The target, a DsbA family protein from Streptomyces: MSDSSPGPSAPVLDVWCELQCPDCHAALDDVRALRARYGDRLEVRLRHFPLEKHKHAFAAAQAAEEAFAQGRGWPYVEAVLDRVADLDRRGEPLLVEVARELGIDAEEVDTALVDGRHILIVDADQAEGKAIGVTGTPTYVIDGERLDGGRSQEGLRERVEEIADRLSAGQGD

The starting design, a 66-residue minibinder: MEKSEEEIIREALREASKKRFKERGELKRFEELASEEYFKELFKKYSKKLTKRQRENYIKIAKENQ

Predicted starting complex, target first:
């Protein structure tokens, strides 16, 4: 039997994204659908890529990383992107409030924004994205293939599904 | 013998980062990324972007550790 069958390590879809990006907000439908379809058969991983032009994107990335540490990352990302105008106006207080609304330890989110524990992870993700050619958000990578979603996301989910199905099936004939 | 404010802030950032990487089971990744030169460059890159609260926190920690 080939070793290409799905095992304990699922294929990974990396999504370079940041939380003040309107195109990332639009991408949430596809991310939600992919997570629902594949469950544990596809790891959908957020890779931080805060754009310089977005004042609160760097803080939001740190808060999101804390939400992921607490196991509630994607619900948190979705909630913040749904409130991008509030984030632009209010900044860090919104990030803490969203955590509280979702049952995330909001005091730990606030502490993480103060002690800088996630700065290196955010910087390392951004640097890696630049090194592989990411220039905007969202950008997707699965099985080494980069799919640019910043201009149009039409057909993108279908491509990801084709690749994920191939990697997950393992049983071919 | 006293460390500069910048050096103190950089060391605090390094320790907080190390703790998080350890919690993720990624301490080896941290050790590979987090050279002294990397943290000097990281600090230069982000010193203007540290929030007021972050700066005050690191200075407070520095005073408490003296």
């Amino acid at each position: 039997m080939s070793d290409s069958s799905p095992g304990p390590s699922a294929p990974v879809l990396d999504v370079w994204c940041e939380l003040q990006c309107p195109d990332c907000h639009a991408a949430l439908d596809d991310v939600r659908a992919l997570r629902a379809r594949y469950g544990d058969r596809l790891e959908v991983r957020l890779r931080h890529f805060p754009l310089e032009k977005h004042k609160h994107a760097f803080a939001a990335a740190q808060a999101a990383e804390e939400a992921f540490a607490q196991g509630r990352g994607w619900p948190y990302v979705e909630a913040v992107l749904d409130r991008v105008a509030d984030l632009d106006r209010r900044g860090e207080p919104l990030l803490v409030e969203v955590a509280r609304e979702l049952g995330i330890d909001a005091e730990e989110v606030d502490t993480a924004l103060v002690d800088g524990r996630h700065i290196l992870i955010v910087d390392a993700d951004q640097a890696e994205g630049k090194a592989i050619g990411v220039t905007g958000t969202p950008t997707y990578v699965i099985d080494g293939e980069r799919l640019d979603g910043g201009r149009s996301q039409e057909g993108l989910r279908e491509r990801v599904e084709e690749i994920a199905d191939r990697l997950s099936a393992g049983q071919g004939d | 013998m006293e460390k500069s404010e910048e050096e103190i802030i950089r060391e605090a950032l390094r320790e907080a980062s190390k703790k998080r990487f350890k919690e993720r089971g990624e301490l080896k990744r941290f050790e590979e990324l987090a050279s002294e030169e990397y943290f000097k460059e990281l600090f230069k890159k982000y010193s203007k972007k540290l929030t007021k609260r972050q700066r005050e926190n690191y200075i407070k920690i520095a005073k408490e550790n003296q």

The site was mostly helical. The target's Ile119, Leu120, Ile121 and Ala124 formed a nonpolar patch, with Val114 nearby and the acidic Glu65, Glu92, Asp110, Asp115, Asp123 and Asp125 around them. All four binder helices touched this surface. Every structure and outcome here comes from computed predictions, not from measured affinities. Each round began from the best design so far, called the parent sequence.

The first round tried Arg20→Tyr/Tyr46→His. Binder Arg20 had formed a salt bridge with target Glu65 and touched Ala69, His118 and Ile121, while binder Tyr46 met target Phe58, Ile119 and Asp123. The modelled interaction stayed about the same. Tyr20 lost the bridge but lay against target Arg117 and His118, and His46 kept a hydrogen bond to target Asp123, perhaps enough to compensate.

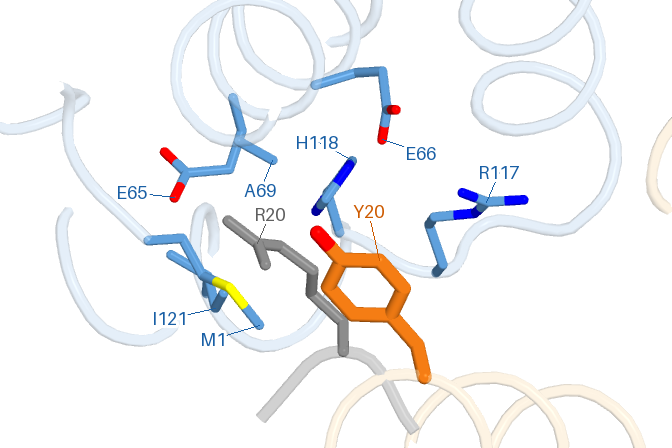
Arg20→Tyr near target Glu65, Arg117 and His118, with the old side chain gray, the new one orange and target residues blue. Each close-up shows one of several predicted models, with close polar atoms joined by dashes; the discussion ignores those that don't recur across predictions.

Next came Ser17→Ala/Asn57→Phe, at positions resting on target Leu120 and Val114, respectively. The pair was expected to make little difference. Both contacts survived, and Phe57 also reached target Asp115. The serine hydroxyl therefore seemed dispensable.

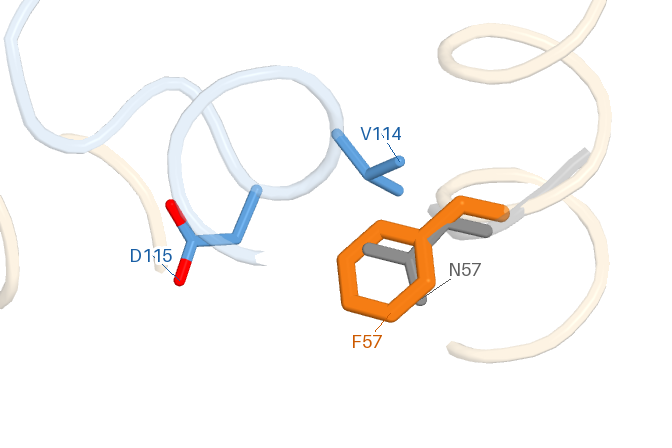
Asn57→Phe beside target Val114 and Asp115.

Arg20→Pro again replaced the arginine paired with target Glu65. The modelled interaction got weaker, and the binder could not be placed reliably. Since tyrosine had been tolerated here, the likely problem was proline itself, which lacks the backbone NH that a helix uses for hydrogen bonding.

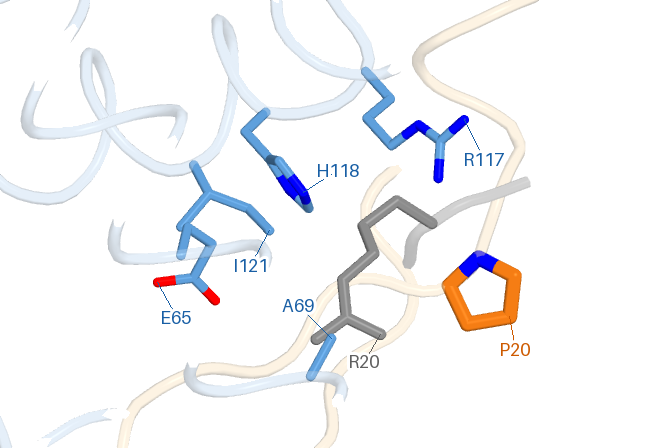
Arg20→Pro, overlaid on the parent's pose, near target Glu65, His118 and Ile121.

In round four, Asn57→Val altered a residue lying against target Val114. Predicted binding held level. Valine only grazed target Val114 and Asp115, suggesting that a small nonpolar group covered too little surface to matter.

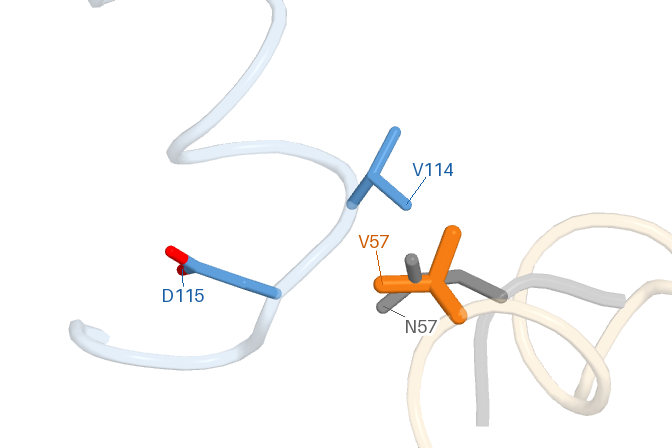
Asn57→Val with target Val114 and Asp115.

Ala16→Leu/Phe21→Arg changed the first helix, where Ala16 had touched target Arg117 and Phe21 had covered target Leu120 and Ile121. This was expected to hurt. No trustworthy pose emerged. A charge on the nonpolar patch could have been costly, as could crowding by leucine, but neither change was tested alone.

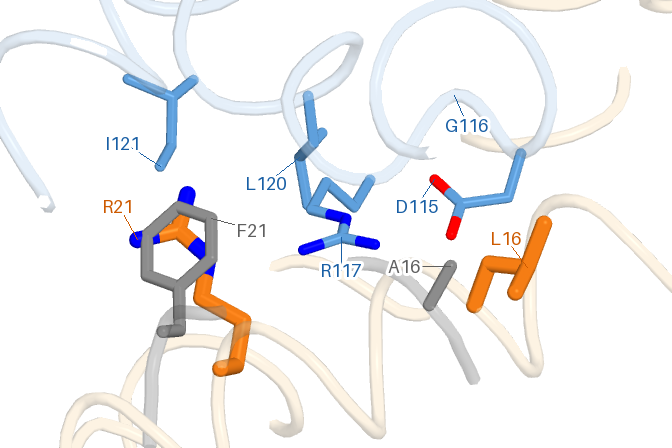
Ala16→Leu/Phe21→Arg near target Arg117, Leu120 and Ile121.

Round six made Tyr38→Lys/Tyr58→His. Tyr38 had touched target Leu120 and hydrogen-bonded to Asp123, while binder Tyr58 lay on target Asp115 and bonded to its backbone. The prediction hardly moved. His58 preserved both contacts, whereas Lys38 found no lasting partner, so Tyr38 appeared nonessential in this setting.

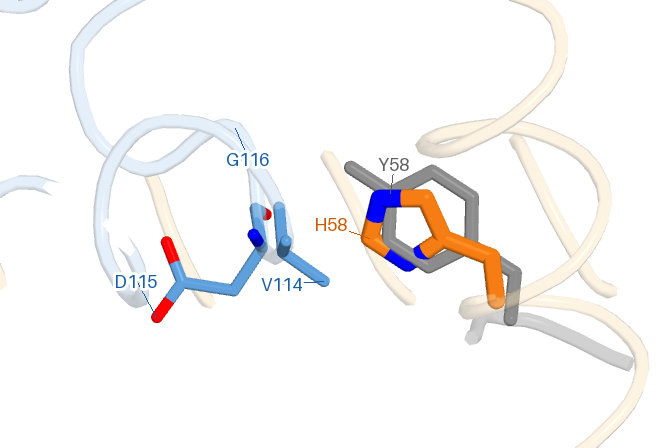
Tyr58→His beside target Val114, Asp115 and Gly116.

Leu50→Phe enlarged a loop residue that only brushed target Ile119. It was expected neither to help nor to hurt. The ring made equally faint contact, so its extra surface probably went unused.

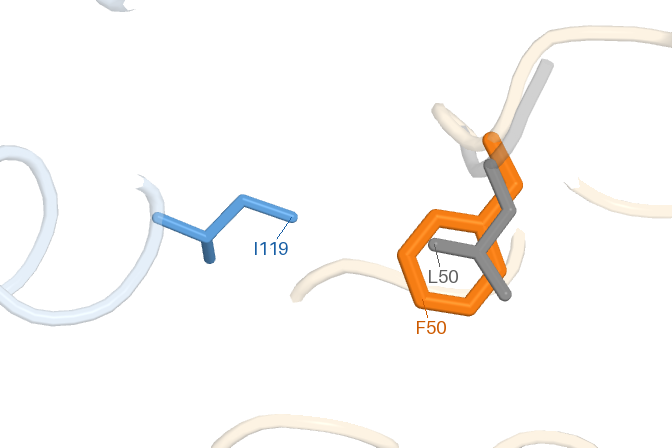
Leu50→Phe near target Ile119.

Arg53→His/Tyr58→Val followed. Arg53 had formed salt bridges with target Glu92 and Asp110 and touched Val114, and binder Tyr58 had engaged target Asp115. The modelled interaction was essentially unchanged. Yet His53 held no steady contact and Val58 scarcely reached target Asp115, so the contacts did not explain this tolerance.

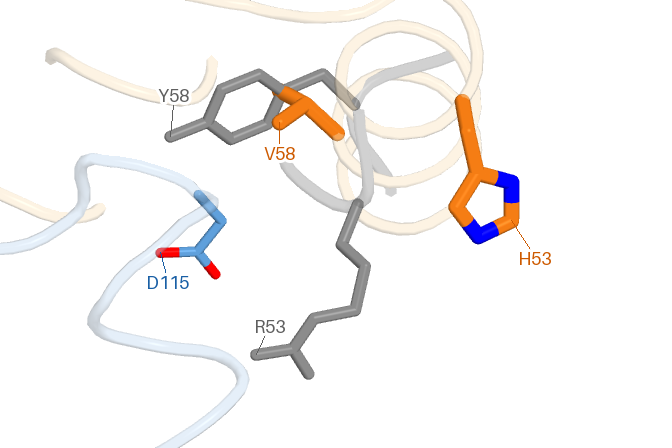
Arg53→His/Tyr58→Val with target Asp115, the old binder overlaid on the new pose.

Round nine combined Tyr46→His/Lys49→Arg. The tyrosine had contacted target Phe58, Ile119 and Asp123, and the lysine had paired with target Glu52. Expected binding remained similar. His46 still lay on target Phe58 and Ile119, while Arg49 merely skimmed that phenylalanine. Retaining a ring and a positive charge may have sufficed. The starting design was still the parent sequence.

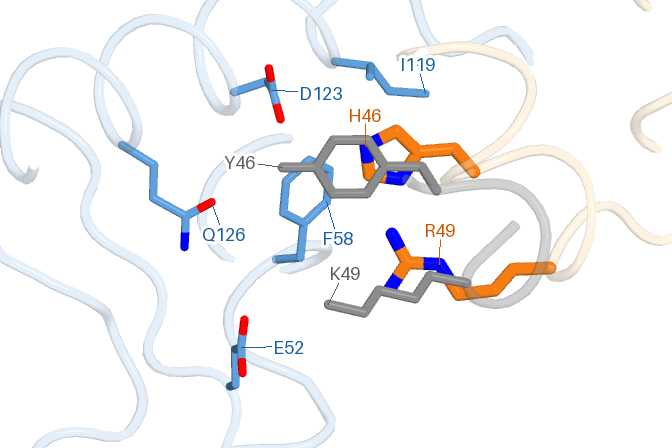
Tyr46→His/Lys49→Arg among target Glu52, Phe58, Ile119 and Asp123.

Asn57→Phe/Tyr58→Phe replaced the neighbours that met target Val114 and Asp115. The modelled interaction got stronger, and this became the parent sequence. Phe57 covered both target residues, and binder Phe58 stayed against target Asp115 without the hydrogen bond. Adjacent nonpolar rings may have fitted this stretch better. Phe57 had brought no gain alongside Ala17, and Tyr58→Phe was never tried alone, so the credit belonged to the pair.

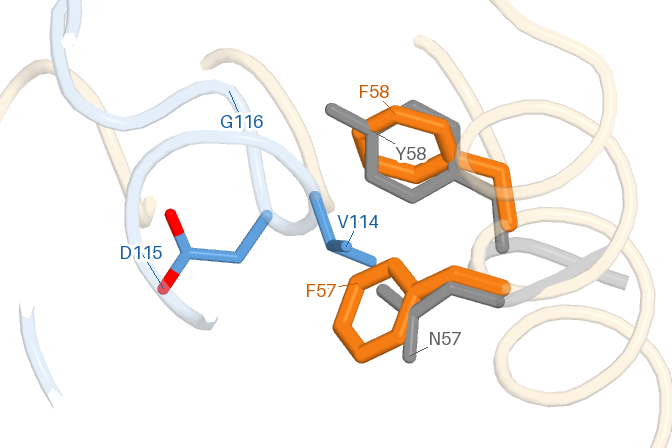
Asn57→Phe/Tyr58→Phe beside target Val114, Asp115 and Gly116.

Phe39→Ile exchanged a ring that, in this parent, made only glancing contact with target Leu120. Little changed in the prediction. Isoleucine sat more fully against that leucine, suggesting that either hydrophobic shape could serve.

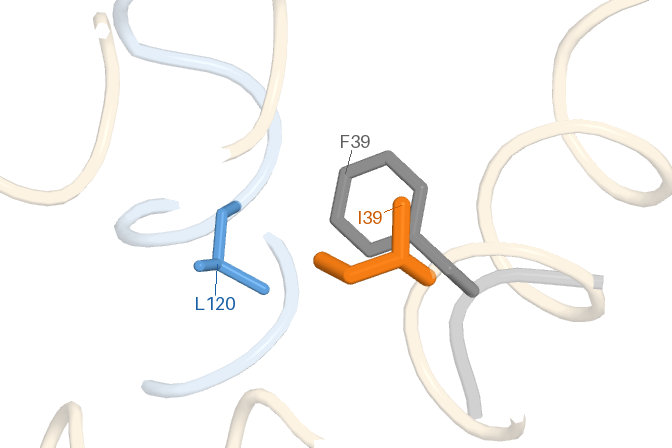
Phe39→Ile with target Leu120.

Round twelve tested Arg29→Asn. The arginine had bridged to target Asp125 and Glu128, while also lying near the target's positive Arg47. The change was expected to hurt. Short, neutral asparagine kept no regular contact, so the lost salt bridges apparently outweighed any relief from repulsion.

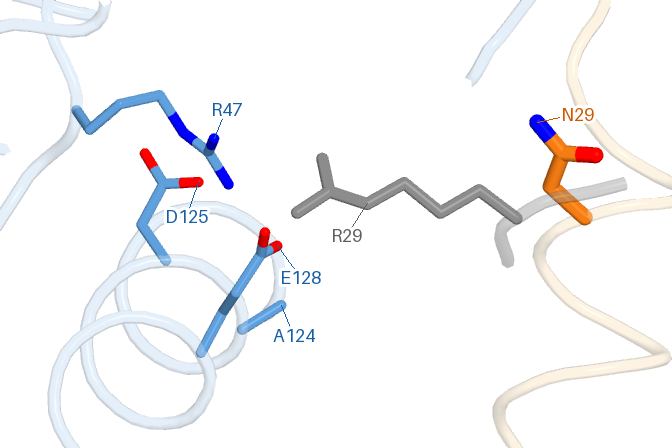
Arg29→Asn near target Arg47, Asp125 and Glu128.

Phe21→Trp/Arg29→Asn changed both the ring over target Leu120 and Ile121 and the arginine facing target Asp125 and Glu128. The modelled interaction got weaker than the parent's. Trp21 kept the ring's contacts and added target Ala124, but Asn29 was again disengaged. Because Arg29→Asn was unfavorable alone, tryptophan need not have been at fault.

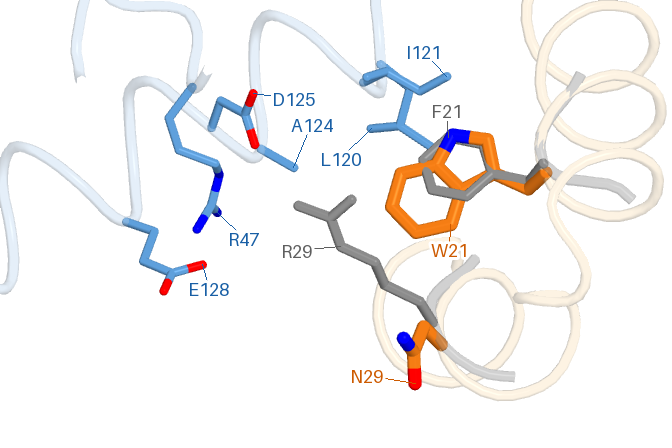
Phe21→Trp/Arg29→Asn with target Leu120, Ile121, Ala124, Asp125 and Glu128.

Leu42→Phe altered a third-helix residue resting on target Ile119, Leu120 and Asp123. The modelled interaction got much stronger, and the change joined the parent sequence. Phe42 itself lay only against target Ile119. Elsewhere, binder Arg24 and Glu26 gained salt bridges to target Asp125 and Arg47, respectively, binder Arg20 settled against target Glu65, and binder Phe30 left target Leu120. The larger ring may thus have adjusted how the whole binder sat.

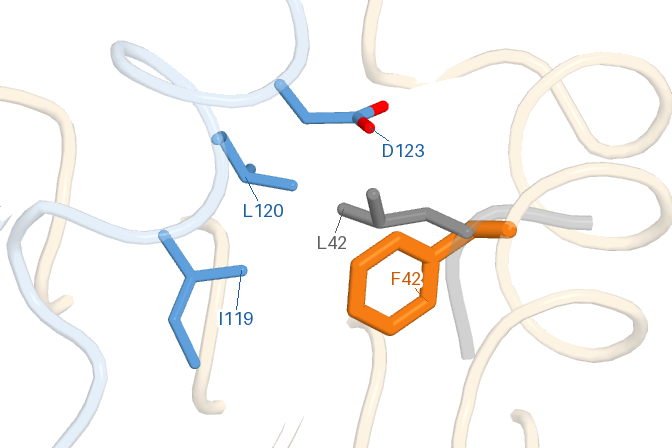
Leu42→Phe beside target Ile119, Leu120 and Asp123.

In the loop before the fourth helix, Thr51→Met replaced a residue that touched and hydrogen-bonded to target Glu92. This was expected to hurt badly. Methionine had no stable partner, binder Leu13 lost target Ile119, and binder Lys49 lost target Phe58 and Gln126. The small polar threonine probably helped position the loop and the helices around it.

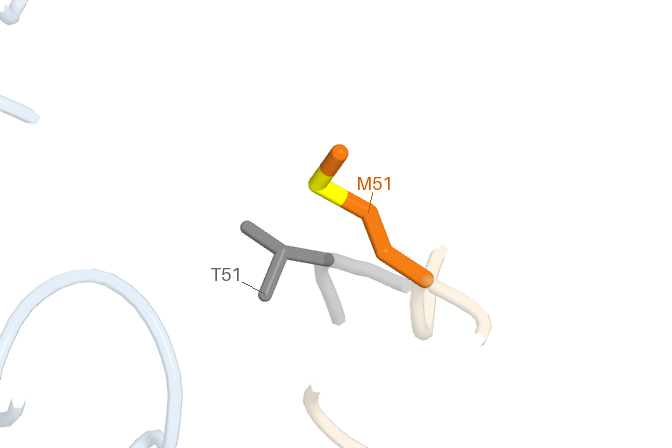
Thr51→Met, with the old binder overlaid on the new pose.

Leu33→Val shortened a side chain lying on target Ala124. It was expected to help and was carried into the parent sequence. Valine only lightly touched target Leu120 and Ala124, and binder Glu26 lost its bridge to target Arg47. These contacts did not account for the gain, although less bulk might have eased the fit.

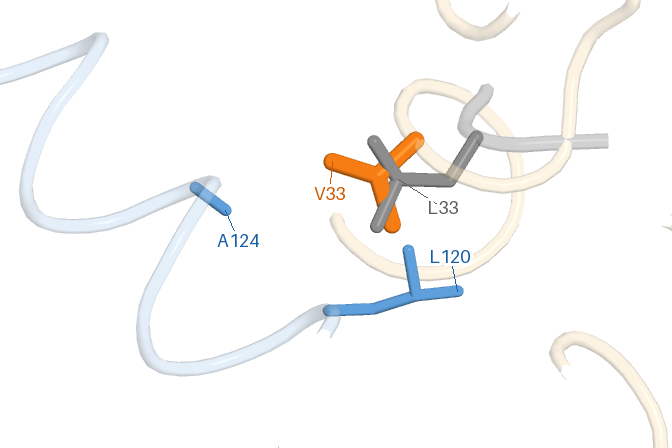
Leu33→Val near target Leu120 and Ala124.

Lys49→Phe replaced a lysine that by now lay on target Phe58, paired with Asp123 and hydrogen-bonded to Gln126. The modelled interaction got far weaker. The new ring touched target Glu52 and Phe58 but could supply neither polar bond. Together with the earlier tolerance of arginine, this suggested a preference for a long, positive side chain.

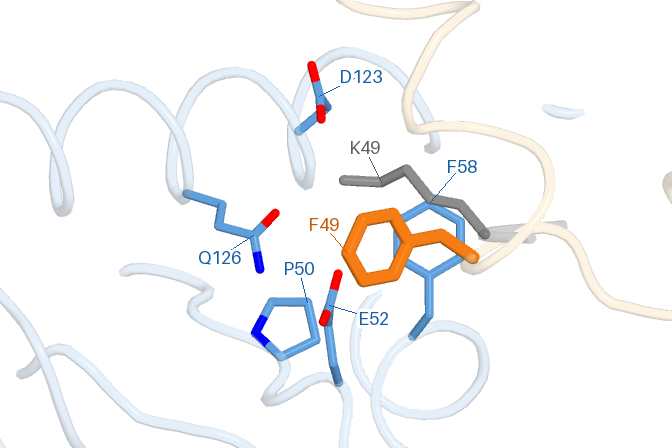
Lys49→Phe among target Glu52, Phe58, Asp123 and Gln126.

Arg10→Ile changed a first-helix residue with no persistent target contact. The substitution was expected to hurt. Isoleucine made no such contact either, while binder Phe30 regained target Leu120 and binder Thr51 stopped resting on target Glu92. The cause was unclear, though losing positive charge near an acidic site may have contributed.

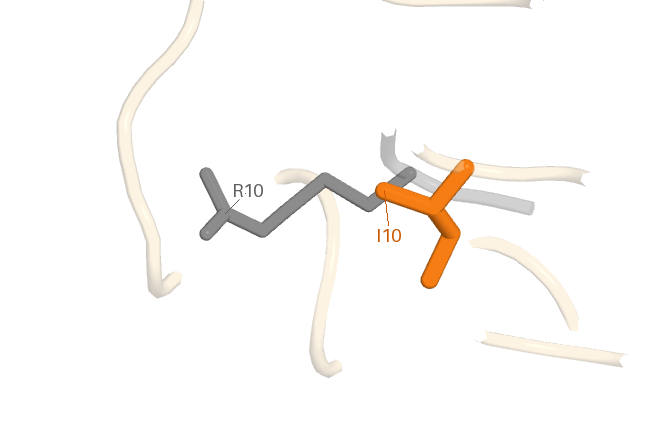
Arg10→Ile, with no target residue close enough to show.

The best design carried Leu33→Val/Leu42→Phe/Asn57→Phe/Tyr58→Phe. Its interface was confidently predicted, and its modelled interaction was far stronger than at the start.

Its sequence: MEKSEEEIIREALREASKKRFKERGELKRFEEVASEEYFKEFFKKYSKKLTKRQREFFIKIAKENQ

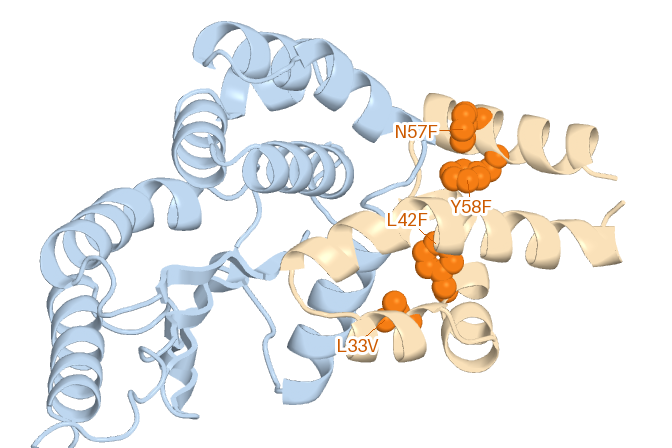
The final complex, with the target pale blue, the binder pale orange and the side chains from Leu33→Val/Leu42→Phe/Asn57→Phe/Tyr58→Phe as orange spheres.

Overall, the predictions favored nonpolar cover for the target's stretch from Val114 to Ile121. Binder Phe21 lay over target Leu120 and Ile121, binder Phe42 met target Ile119, and the binder's paired Phe57 and Phe58 spanned target Val114 to Gly116. Bulk was not always useful, since the smaller valine was preferred at binder position 33. Around this centre, the favored binder residues were polar: Arg29 for target Asp125 and Glu128, a positive residue at 49 near target Asp123 and Gln126, and Thr51 beside target Glu92.

The salt bridges of binder Arg20 and Arg53 appeared more replaceable. The predictions argued against proline within the first helix, a short neutral residue at 29, and the hydrophobic replacements tried at 10, 49 and 51. They also disfavored combining a larger residue at 16 with a positive charge at 21, over the target's nonpolar patch.